# Nanobody changes against an RNA polymerase sigma factor 70 region 4 type 2 domain-containing protein from Thermococcus

Target sequence: MLRLPEGMERVWLMKARGMREVEIADALGISRQAVNKALKDARVKLFEAFFGLAEVFSWEVVRVNAEKGFMVARGKCLDRNVRIYAFYFPGKGIKAFFGGEFPGYVLEHAVEMGITRKPDSDELIKALES

Starting nanobody, numbered sequentially along the chain: QVQLQESGGGLVQAGGSLRLSCAASGTISDDRIEGWYRQAPGKEREFVATIFPSGRTFYADSVKGRFTISRDNAKNTVYLQMNSLKPEDTAVYYCAVYELDPSPKEYWGQGTQVTVSS

Folding the sequences together gives this model.
């Protein structure tokens, strides 16, 4: 299961939660160039991870957002098209969900990452699909 | 700003081949992810192929083995070689570029029509 390297993940999460690169650099005591490189590398790794996951399960990628760490995809279950929503959870990796209902911890994660404003499945789906 | 221009579309018989090109104008980062997407009338736009800065590629199952994405960095151009074309490949094909720095930006071309007759 893909997980970002700890230092890179920390920088990525700080940025995803709204910190500016200069603020991250100051907080961690590293150069702005190091912050920028960590962010670039994290986004590439997340893109590759999401596309790799879709390839393994033969899902069709609809959208990847490496800044907020999610993918929307289309798959098949018993010959029906289904929507797949996958998220990167810091420290845990990528988890995928099917259909229109999400566990509470997913909704909390989506609010914390700024993907959606409210911890509501319909609101989350609207945000992911926009 | 970056502008993308697709070319190489057209009408082709089933079993035939086409090569699409996507030329980027303006200043773009070498650190970018390039891809091809397509949309048929009445359908959702779907992923076709992507190529990463490392050269790693991914393909939709429906085109795997028939289509090849490639890139010429000297010309800032990405290509899609489409072989063994089928009527279900008929769509408008869009080039997309995801620029990774200094901050993420997504650019789309205007699209090029590919029509495969049976």
């Amino acid at each position: 299961m893909l997980r970002l390297p700890e230092g890179m993940e920390r920088v990525w999460l700080m940025k995803a939660r709204g910190m500016r690169e200069v603020e991250i650099a100051d907080a961690l005591g590293i150069s702005r160039q190091a912050v920028n490189k960590a962010l670039k590398d994290a986004r590439v790794k997340l893109f590759e991870a999401f596309f790799g996951l879709a390839e393994v399960f033969s899902w069709e990628v609809v959208r990847v957002n490496a800044e907020k760490g999610f993918m929307v995809a289309r798959g098949k279950c018993l010959d029906r098209n289904v929507r797949i929503y996958a998220f990167y959870f810091p420290g845990k990796g990528i988890k995928a969900f099917f259909g229109g209902e999400f566990p509470g911890y997913v909704l909390e994660h989506a609010v914390e990452m700024g993907i959606t404003r409210k911890p509501d499945s319909d609101e989350l789906i609207k945000a992911l699909e926009s | 700003q970056v502008q993308l221009q697709e070319s190489g579309g057209g009408l082709v018989q089933a079993g035939g081949s086409l090569r699409l090109s996507c030329a980027a104008s303006g200043t773009i980062s070498d650190d970018r992810i390039e891809g091809w997407y397509r949309q048929a009338p009445g359908k959702e736009r779907e992923f076709v192929a992507t190529i990463f800065p490392s050269g790693r590629t991914f393909y939709a199952d429906s085109v795997k083995g028939r289509f090849t994405i490639s890139r010429d960095n000297a010309k800032n151009t990405v290509y899609l070689q489409m072989n063994s074309l089928k009527p279900e490949d008929t769509a408008v094909y869009y080039c997309a570029v995801y620029e990774l720095d200094p901050s993420p930006k997504e650019y789309w071309g205007q699209g090029t029509q590919v029509t495969v007759s049976s």

All structures and binding outcomes here were computed, and none was measured in an experiment.

## Step 1: D101L and P104Q

In the binder's CDR3, D101 only grazed the target's N36 and K40, while P104 rested against the target's R43 and E67. Bottom line on D101L with P104Q: predicted binding improved, and the pair became the baseline.

L101 settled against the target's N36, L39 and K40. Q104 hydrogen-bonded to the target backbone at V64 and A66, and through its own backbone to E67. Leucine probably suited the patch around L39, and glutamine supplied hydrogen-bond donors that proline lacks, though neither was tested alone.

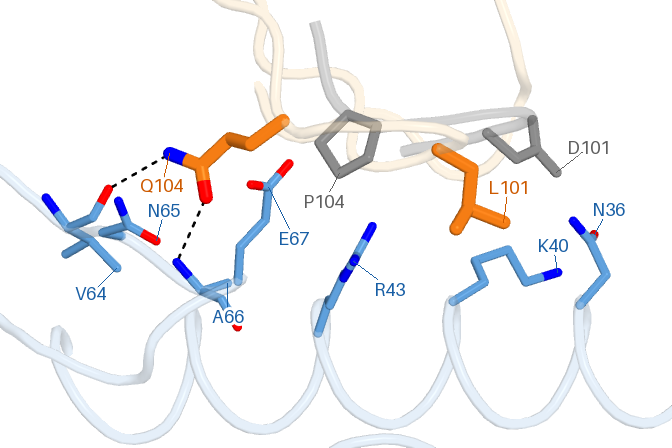
P104Q and D101L near target N36, K40, R43, V64, A66 and E67, with old side chains in gray, new ones in orange and target residues in blue. Each close-up shows one of several predicted models, with close polar atoms joined by dashes; the text counts only contacts that most of the models share.

## Step 2: D31A and L100S

The binder's D31, in CDR1, formed a salt bridge with the target's K40. L100, in CDR3, lay against the target's R43, V44 and F47, with a backbone hydrogen bond to R43. Per the model, D31A with L100S probably impaired recognition of the target, so the baseline stayed.

A31 lost the salt bridge, although the binder's D30 formed one with K40 instead. S100 held on to R43 but lost V44 and F47. With the charge pair replaced, lost hydrophobic contact seemed the likelier cause.

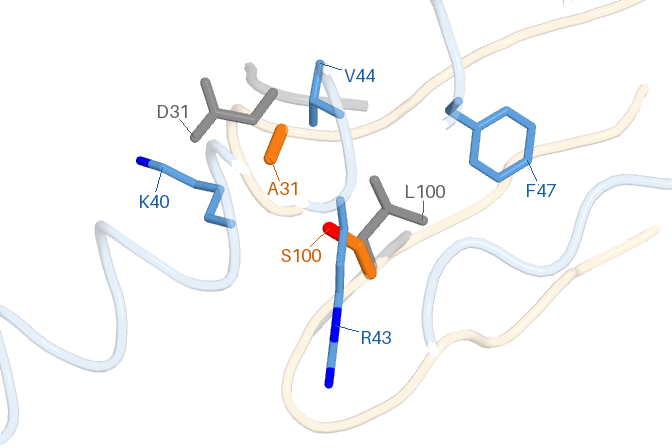
L100S and D31A beside target K40, R43, V44 and F47.

## Step 3: F52L and Y98F

The binder's F52, in CDR2, contacted the target's F47, E48 and F51, and Y98, in CDR3, touched the target's F47. F52L with Y98F seemed to enhance predicted affinity, and both joined the baseline.

L52 retained only E48, while F98 stayed against the target's F47, which the binder's Q104 now also reached. Removing a hydroxyl beside that ring, or bulk at 52, may have eased the fit, but the contacts did not clearly explain the gain.

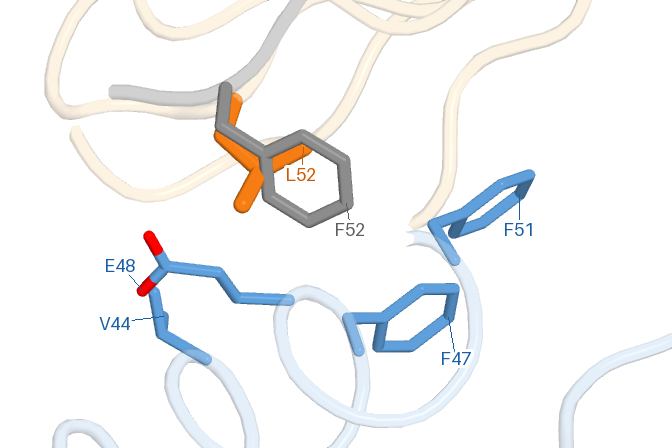
F52L beside target V44, F47, E48 and F51.

## Step 4: L101V and S103H

The binder's L101 covered the target's N36, L39 and K40, while S103, also in CDR3, only brushed R43 and E67. The short version for L101V with S103H: likely no change in predicted binding. The baseline was kept.

V101 gave up N36 but retained L39 and K40, and H103 hydrogen-bonded to the target's E67. Either both differences mattered little or they cancelled.

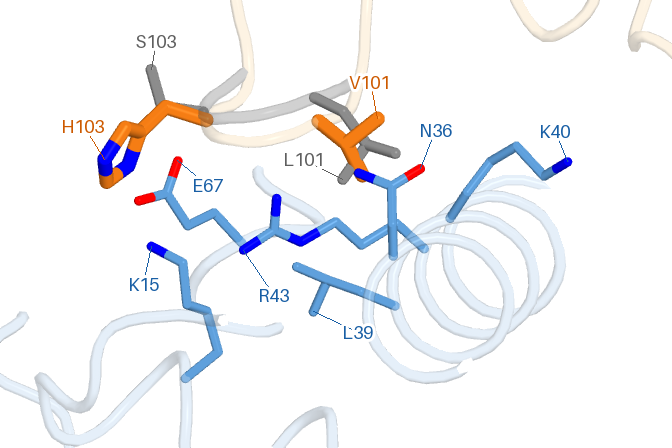
L101V and S103H near target N36, L39, K40, R43 and E67.

## Step 5: L100D and P102W

The binder's L100 lay against the target's R43, V44 and F47, and both it and P102, in CDR3, made backbone hydrogen bonds to R43. Under L100D with P102W, predicted affinity moved sharply downward, and the pair was dropped.

The variant could not be placed reliably, so its contacts were unknown. Aspartate plausibly clashed with the nonpolar character of V44 and F47, and replacing proline may have loosened the loop.

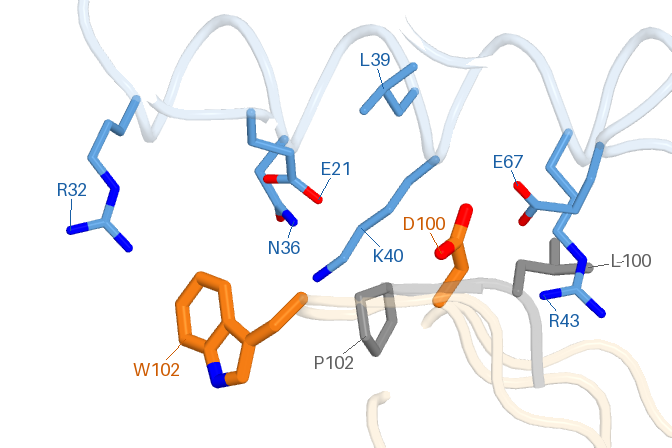
P102W and L100D near target E21, L39, K40, R43 and E67.

## Step 6: F98N and L101V

The binder's F98 touched the target's F47, and L101 touched N36, L39 and K40. Bottom line on F98N with L101V: predicted binding was essentially unaffected, and the baseline stood.

Both smaller residues kept those partners, and the binder's framework F47 gained a backbone hydrogen bond to the target's E60. Position 98 apparently did not need an aromatic ring, and valine again looked adequate at 101.

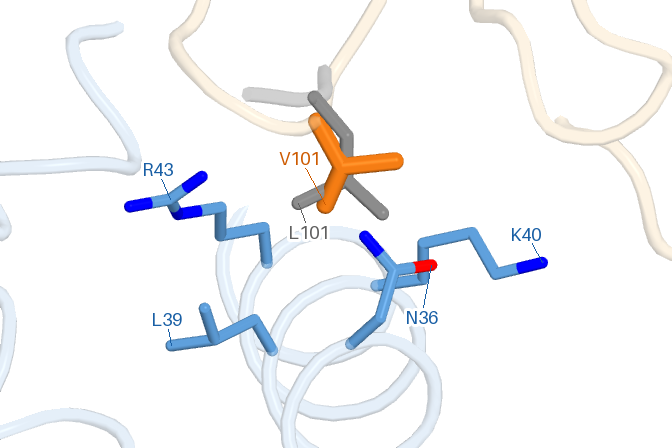
L101V beside target N36, L39, K40 and R43.

## Step 7: D31G and L100G

The binder's D31 paired with the target's K40, and L100 sat against R43, V44 and F47. Per the model, D31G with L100G probably impaired recognition severely. Neither was kept.

No dependable binding arrangement emerged. Glycine removed both side chains and added flexibility to CDR1 and CDR3, which might explain a larger loss than alanine and serine produced in step 2.

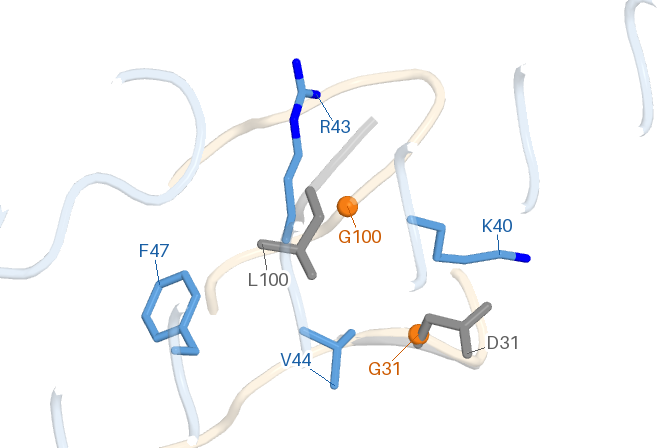
L100G and D31G, laid onto the baseline pose, beside target K40, R43, V44 and F47.

## Step 8: F58R and L101Q

The binder's F58, in CDR2, lay across the target's E48, F51, G52 and E55, while L101 met N36, L39 and K40. F58R with L101Q seemed to diminish predicted affinity greatly, leaving the baseline in place.

R58 formed salt bridges with E48 and E55 but lost F51 and G52. Q101 stayed against L39 and K40 and hydrogen-bonded to the N36 backbone. Exposed polar contacts compete with water, and these probably could not repay the loss of nonpolar packing.

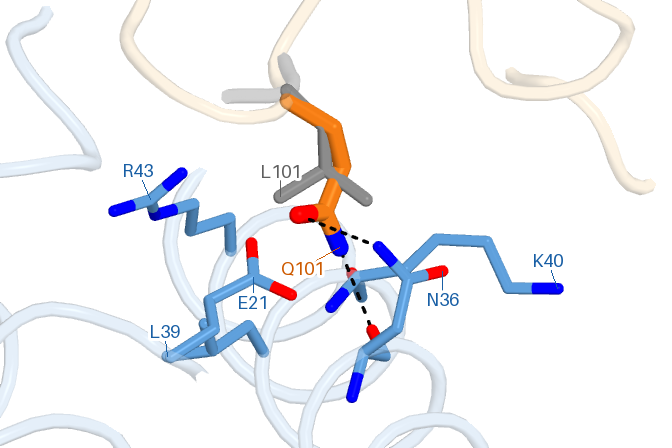
L101Q beside target N36, L39, K40 and R43.

## Step 9: P53T and F58S

In the binder's CDR2, P53 touched the target's V44, and F58 spanned E48, F51, G52 and E55. The short version for P53T with F58S: likely much worse binding in the prediction. The pair was set aside.

The model left the binder's position uncertain. Serine was probably too small to cover the surface around the target's F51 and G52, and losing proline could also have reshaped CDR2.

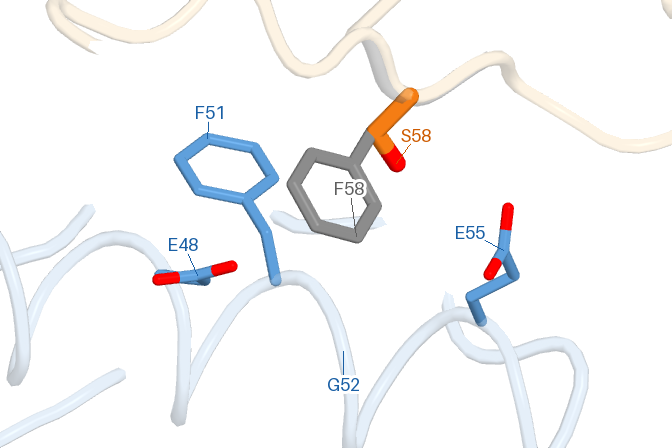
F58S, laid onto the baseline pose, beside target E48, F51, G52 and E55.

## Step 10: I33F and P102E

The binder's I33, in CDR1, contacted the target's F47, and the P102 backbone hydrogen-bonded to R43. Under I33F with P102E, computed affinity fell steeply, so the baseline remained.

F33 still touched the target's F47, but E102 lost the hydrogen bond and only skimmed K15, R43 and E67. The binder's F98 came off the target's F47, and L100 lost its packing against R43 and V44. This suggested that CDR3 had shifted, through crowding by the new ring or loss of the proline.

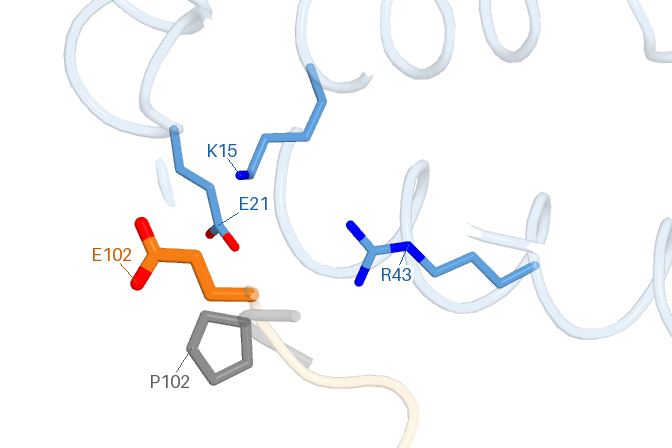
P102E near target K15, E21 and R43.

## Step 11: L52F and Q104G

The binder's L52 touched the target's E48. Q104 lay against the target's F47 and N65 and hydrogen-bonded to V64, A66 and E67. Bottom line on L52F with Q104G: poorer predicted binding, and neither was adopted.

F52 regained the target's F47 and F51, but G104 lost those hydrogen bonds and merely grazed R43. Other contacts shifted, with the binder's P53 leaving the target's V44 and P102 reaching E21. The restored ring apparently could not make up for the missing glutamine, and may itself have cost something.

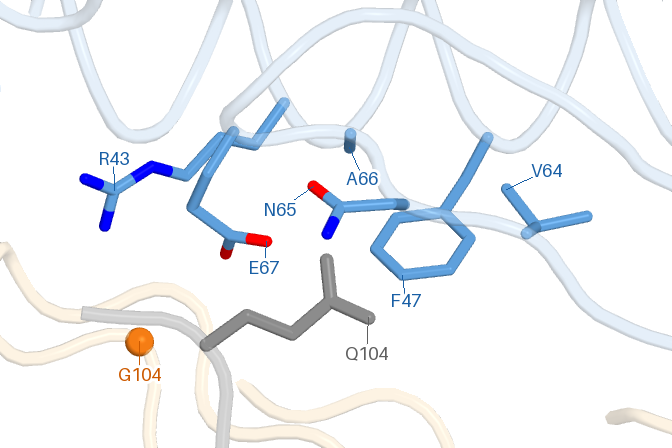
Q104G near target R43, F47, V64, N65, A66 and E67.

## Step 12: F58L and L100W

The binder's F58 covered the target's E48, F51, G52 and E55, and L100 met R43, V44 and F47. Per the model, F58L with L100W probably weakened recognition drastically. The baseline was retained.

No trustworthy complex was obtained, although both replacements were hydrophobic. Shape probably mattered too: leucine lacked the flat face of F58, and tryptophan may have been too large at 100.

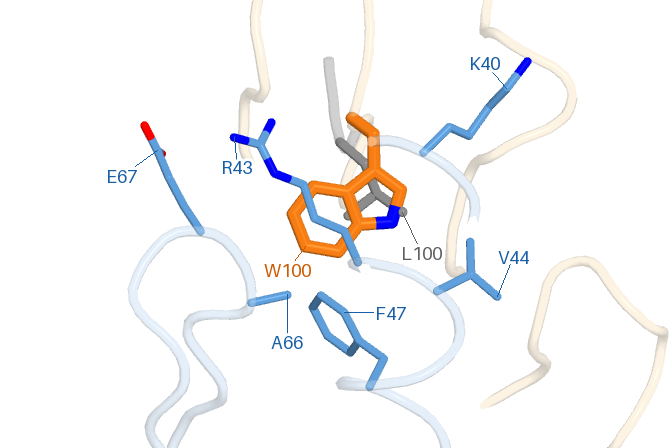
L100W, laid onto the baseline pose, near target K40, R43, V44 and F47.

## Step 13: I33L and Q104G

The binder's I33 and Q104 both touched the target's F47, and Q104 also engaged V64 through E67. I33L with Q104G seemed to diminish predicted affinity, and the pair was discarded.

L33 kept its contact, while G104 retained only the backbone hydrogen bond to E67. The binder's R56 also lost its salt bridge with the target's E48. Together with step 11, this pointed to the glutamine side chain as a likely contributor to binding.

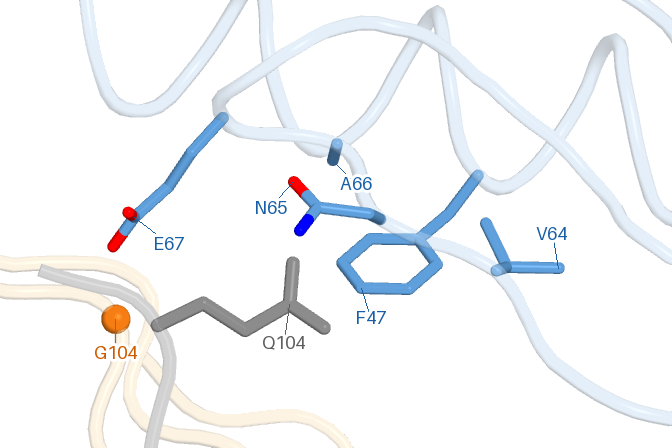
Q104G near target F47, V64, N65, A66 and E67.

## Step 14: D31Q and F58K

The binder's D31 made a salt bridge with the target's K40, and F58 rested on E48, F51, G52 and E55. The short version for D31Q with F58K: likely far worse modelled binding. The baseline held.

The binder found no reliable placement. As with arginine, a positive charge near the target's glutamates seemed a poor substitute for the ring, though neutralizing D31 may have contributed.

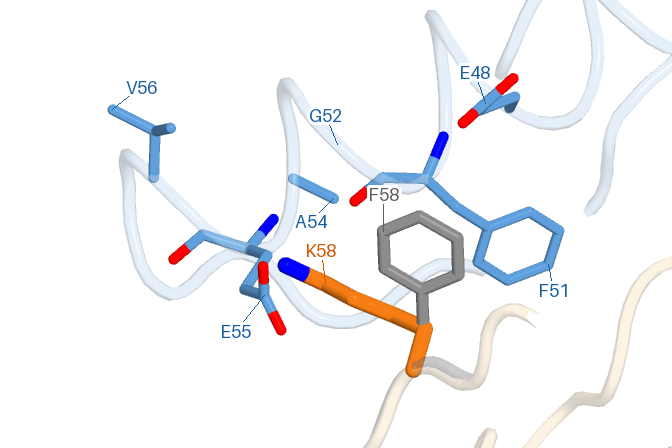
F58K, laid onto the baseline pose, beside target E48, F51, G52 and E55.

## Step 15: P53F and S103F

The binder's P53 touched the target's V44, while S103 sat at the fringe of R43 and E67. Under P53F with S103F, predicted affinity moved downward, and neither change was carried forward.

F53 kept V44, F103 leaned on E67, and the binder's L101 reached the target's R43. These contacts did not explain the loss.

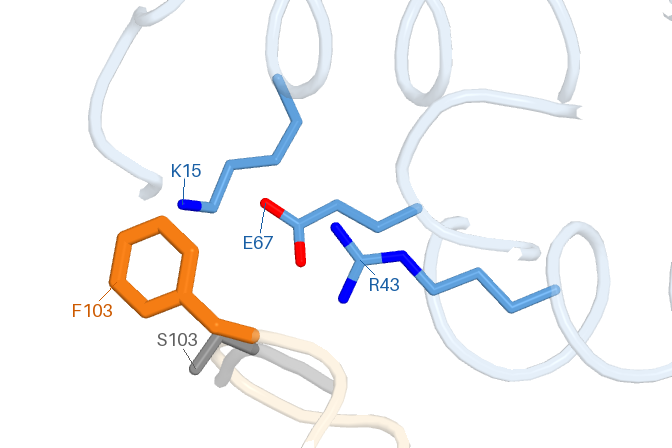
S103F near target K15, R43 and E67.

## Step 16: L100I and P102Y

The binder's L100 contacted the target's R43, V44 and F47, and both L100 and P102 hydrogen-bonded to R43 through their backbones. Bottom line on L100I with P102Y: much poorer predicted binding, so the baseline stayed.

Both new residues preserved those contacts, but the binder's L101, between them, lost the target's N36 and L39. Isoleucine's branching near the backbone, or the loss of proline, may have altered the loop's shape.

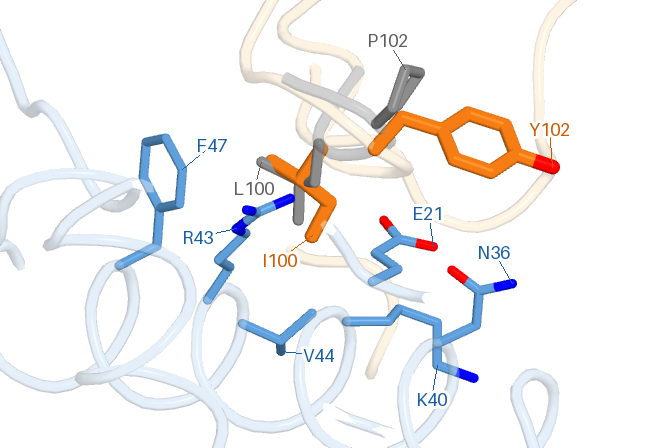
L100I and P102Y near target N36, K40, R43, V44 and F47.

## Step 17: T50P and L100I

The binder's T50, in CDR2, touched the target's F51, and L100 lay against R43, V44 and F47. Per the model, T50P with L100I probably impaired recognition, and the pair was not kept.

P50 still met F51. I100 traded V44 for K40, and the binder's L101 again lost the target's N36. A new backbone hydrogen bond joined the binder's F47 to the target's V61. Isoleucine may have fitted less well than leucine, or proline may have strained the start of CDR2.

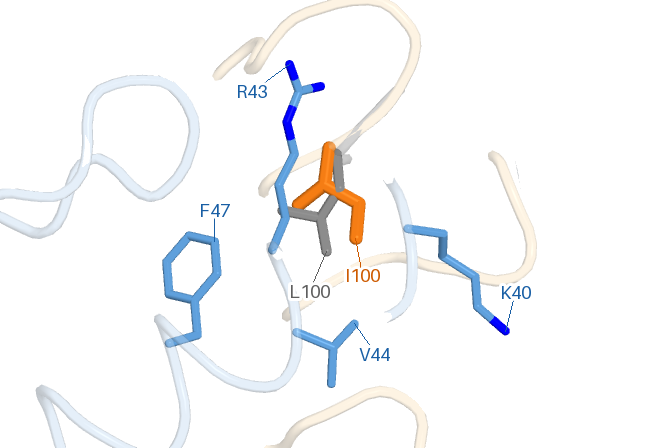
L100I beside target K40, R43, V44 and F47.

## The final design

The best design was the baseline from step 3, carrying F52L, Y98F, D101L and P104Q. It was predicted to bind far better than the starting nanobody, with a confidently modelled interface.

Final sequence: QVQLQESGGGLVQAGGSLRLSCAASGTISDDRIEGWYRQAPGKEREFVATILPSGRTFYADSVKGRFTISRDNAKNTVYLQMNSLKPEDTAVYYCAVFELLPSQKEYWGQGTQVTVSS

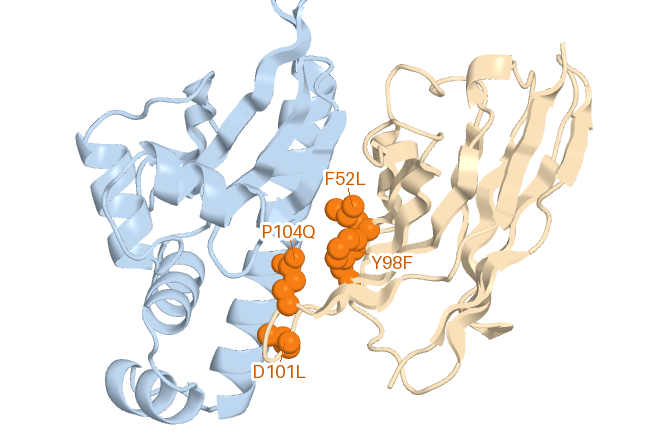
The whole final complex, with the target in pale blue, the binder in pale orange and side chains that differ from the start as orange spheres.

## What this target wants from a binder

The predictions favored well-fitted nonpolar side chains along the target's helical surface: leucine at binder position 100 against R43, V44 and F47, phenylalanine at 58 over F51 and G52, and leucine or valine at 101 against L39 and K40. They also favored glutamine at 104, bonding to the target backbone at V64 and A66, and proline at 102, probably for loop shape. Leucine at 52 and phenylalanine at 98 helped as a pair, although 98 tolerated asparagine and 103 tolerated histidine.

The binder's D31, R56 and K64 paired with the target's K40, E48 and E55. In the framework, the binder's F47 lay against the target's F51 and V61, and E44 paired with R74 and R83. Of these binder residues, only D31 was varied.

The predictions disfavored every variant that replaced the binder's D31, I33, P53, F58, L100, P102 or Q104, though changes always came in pairs, so individual blame remained an inference. The clearest things to avoid were trading the ring at 58 for a charge, changing the size or shape of L100, and giving up the proline at 102.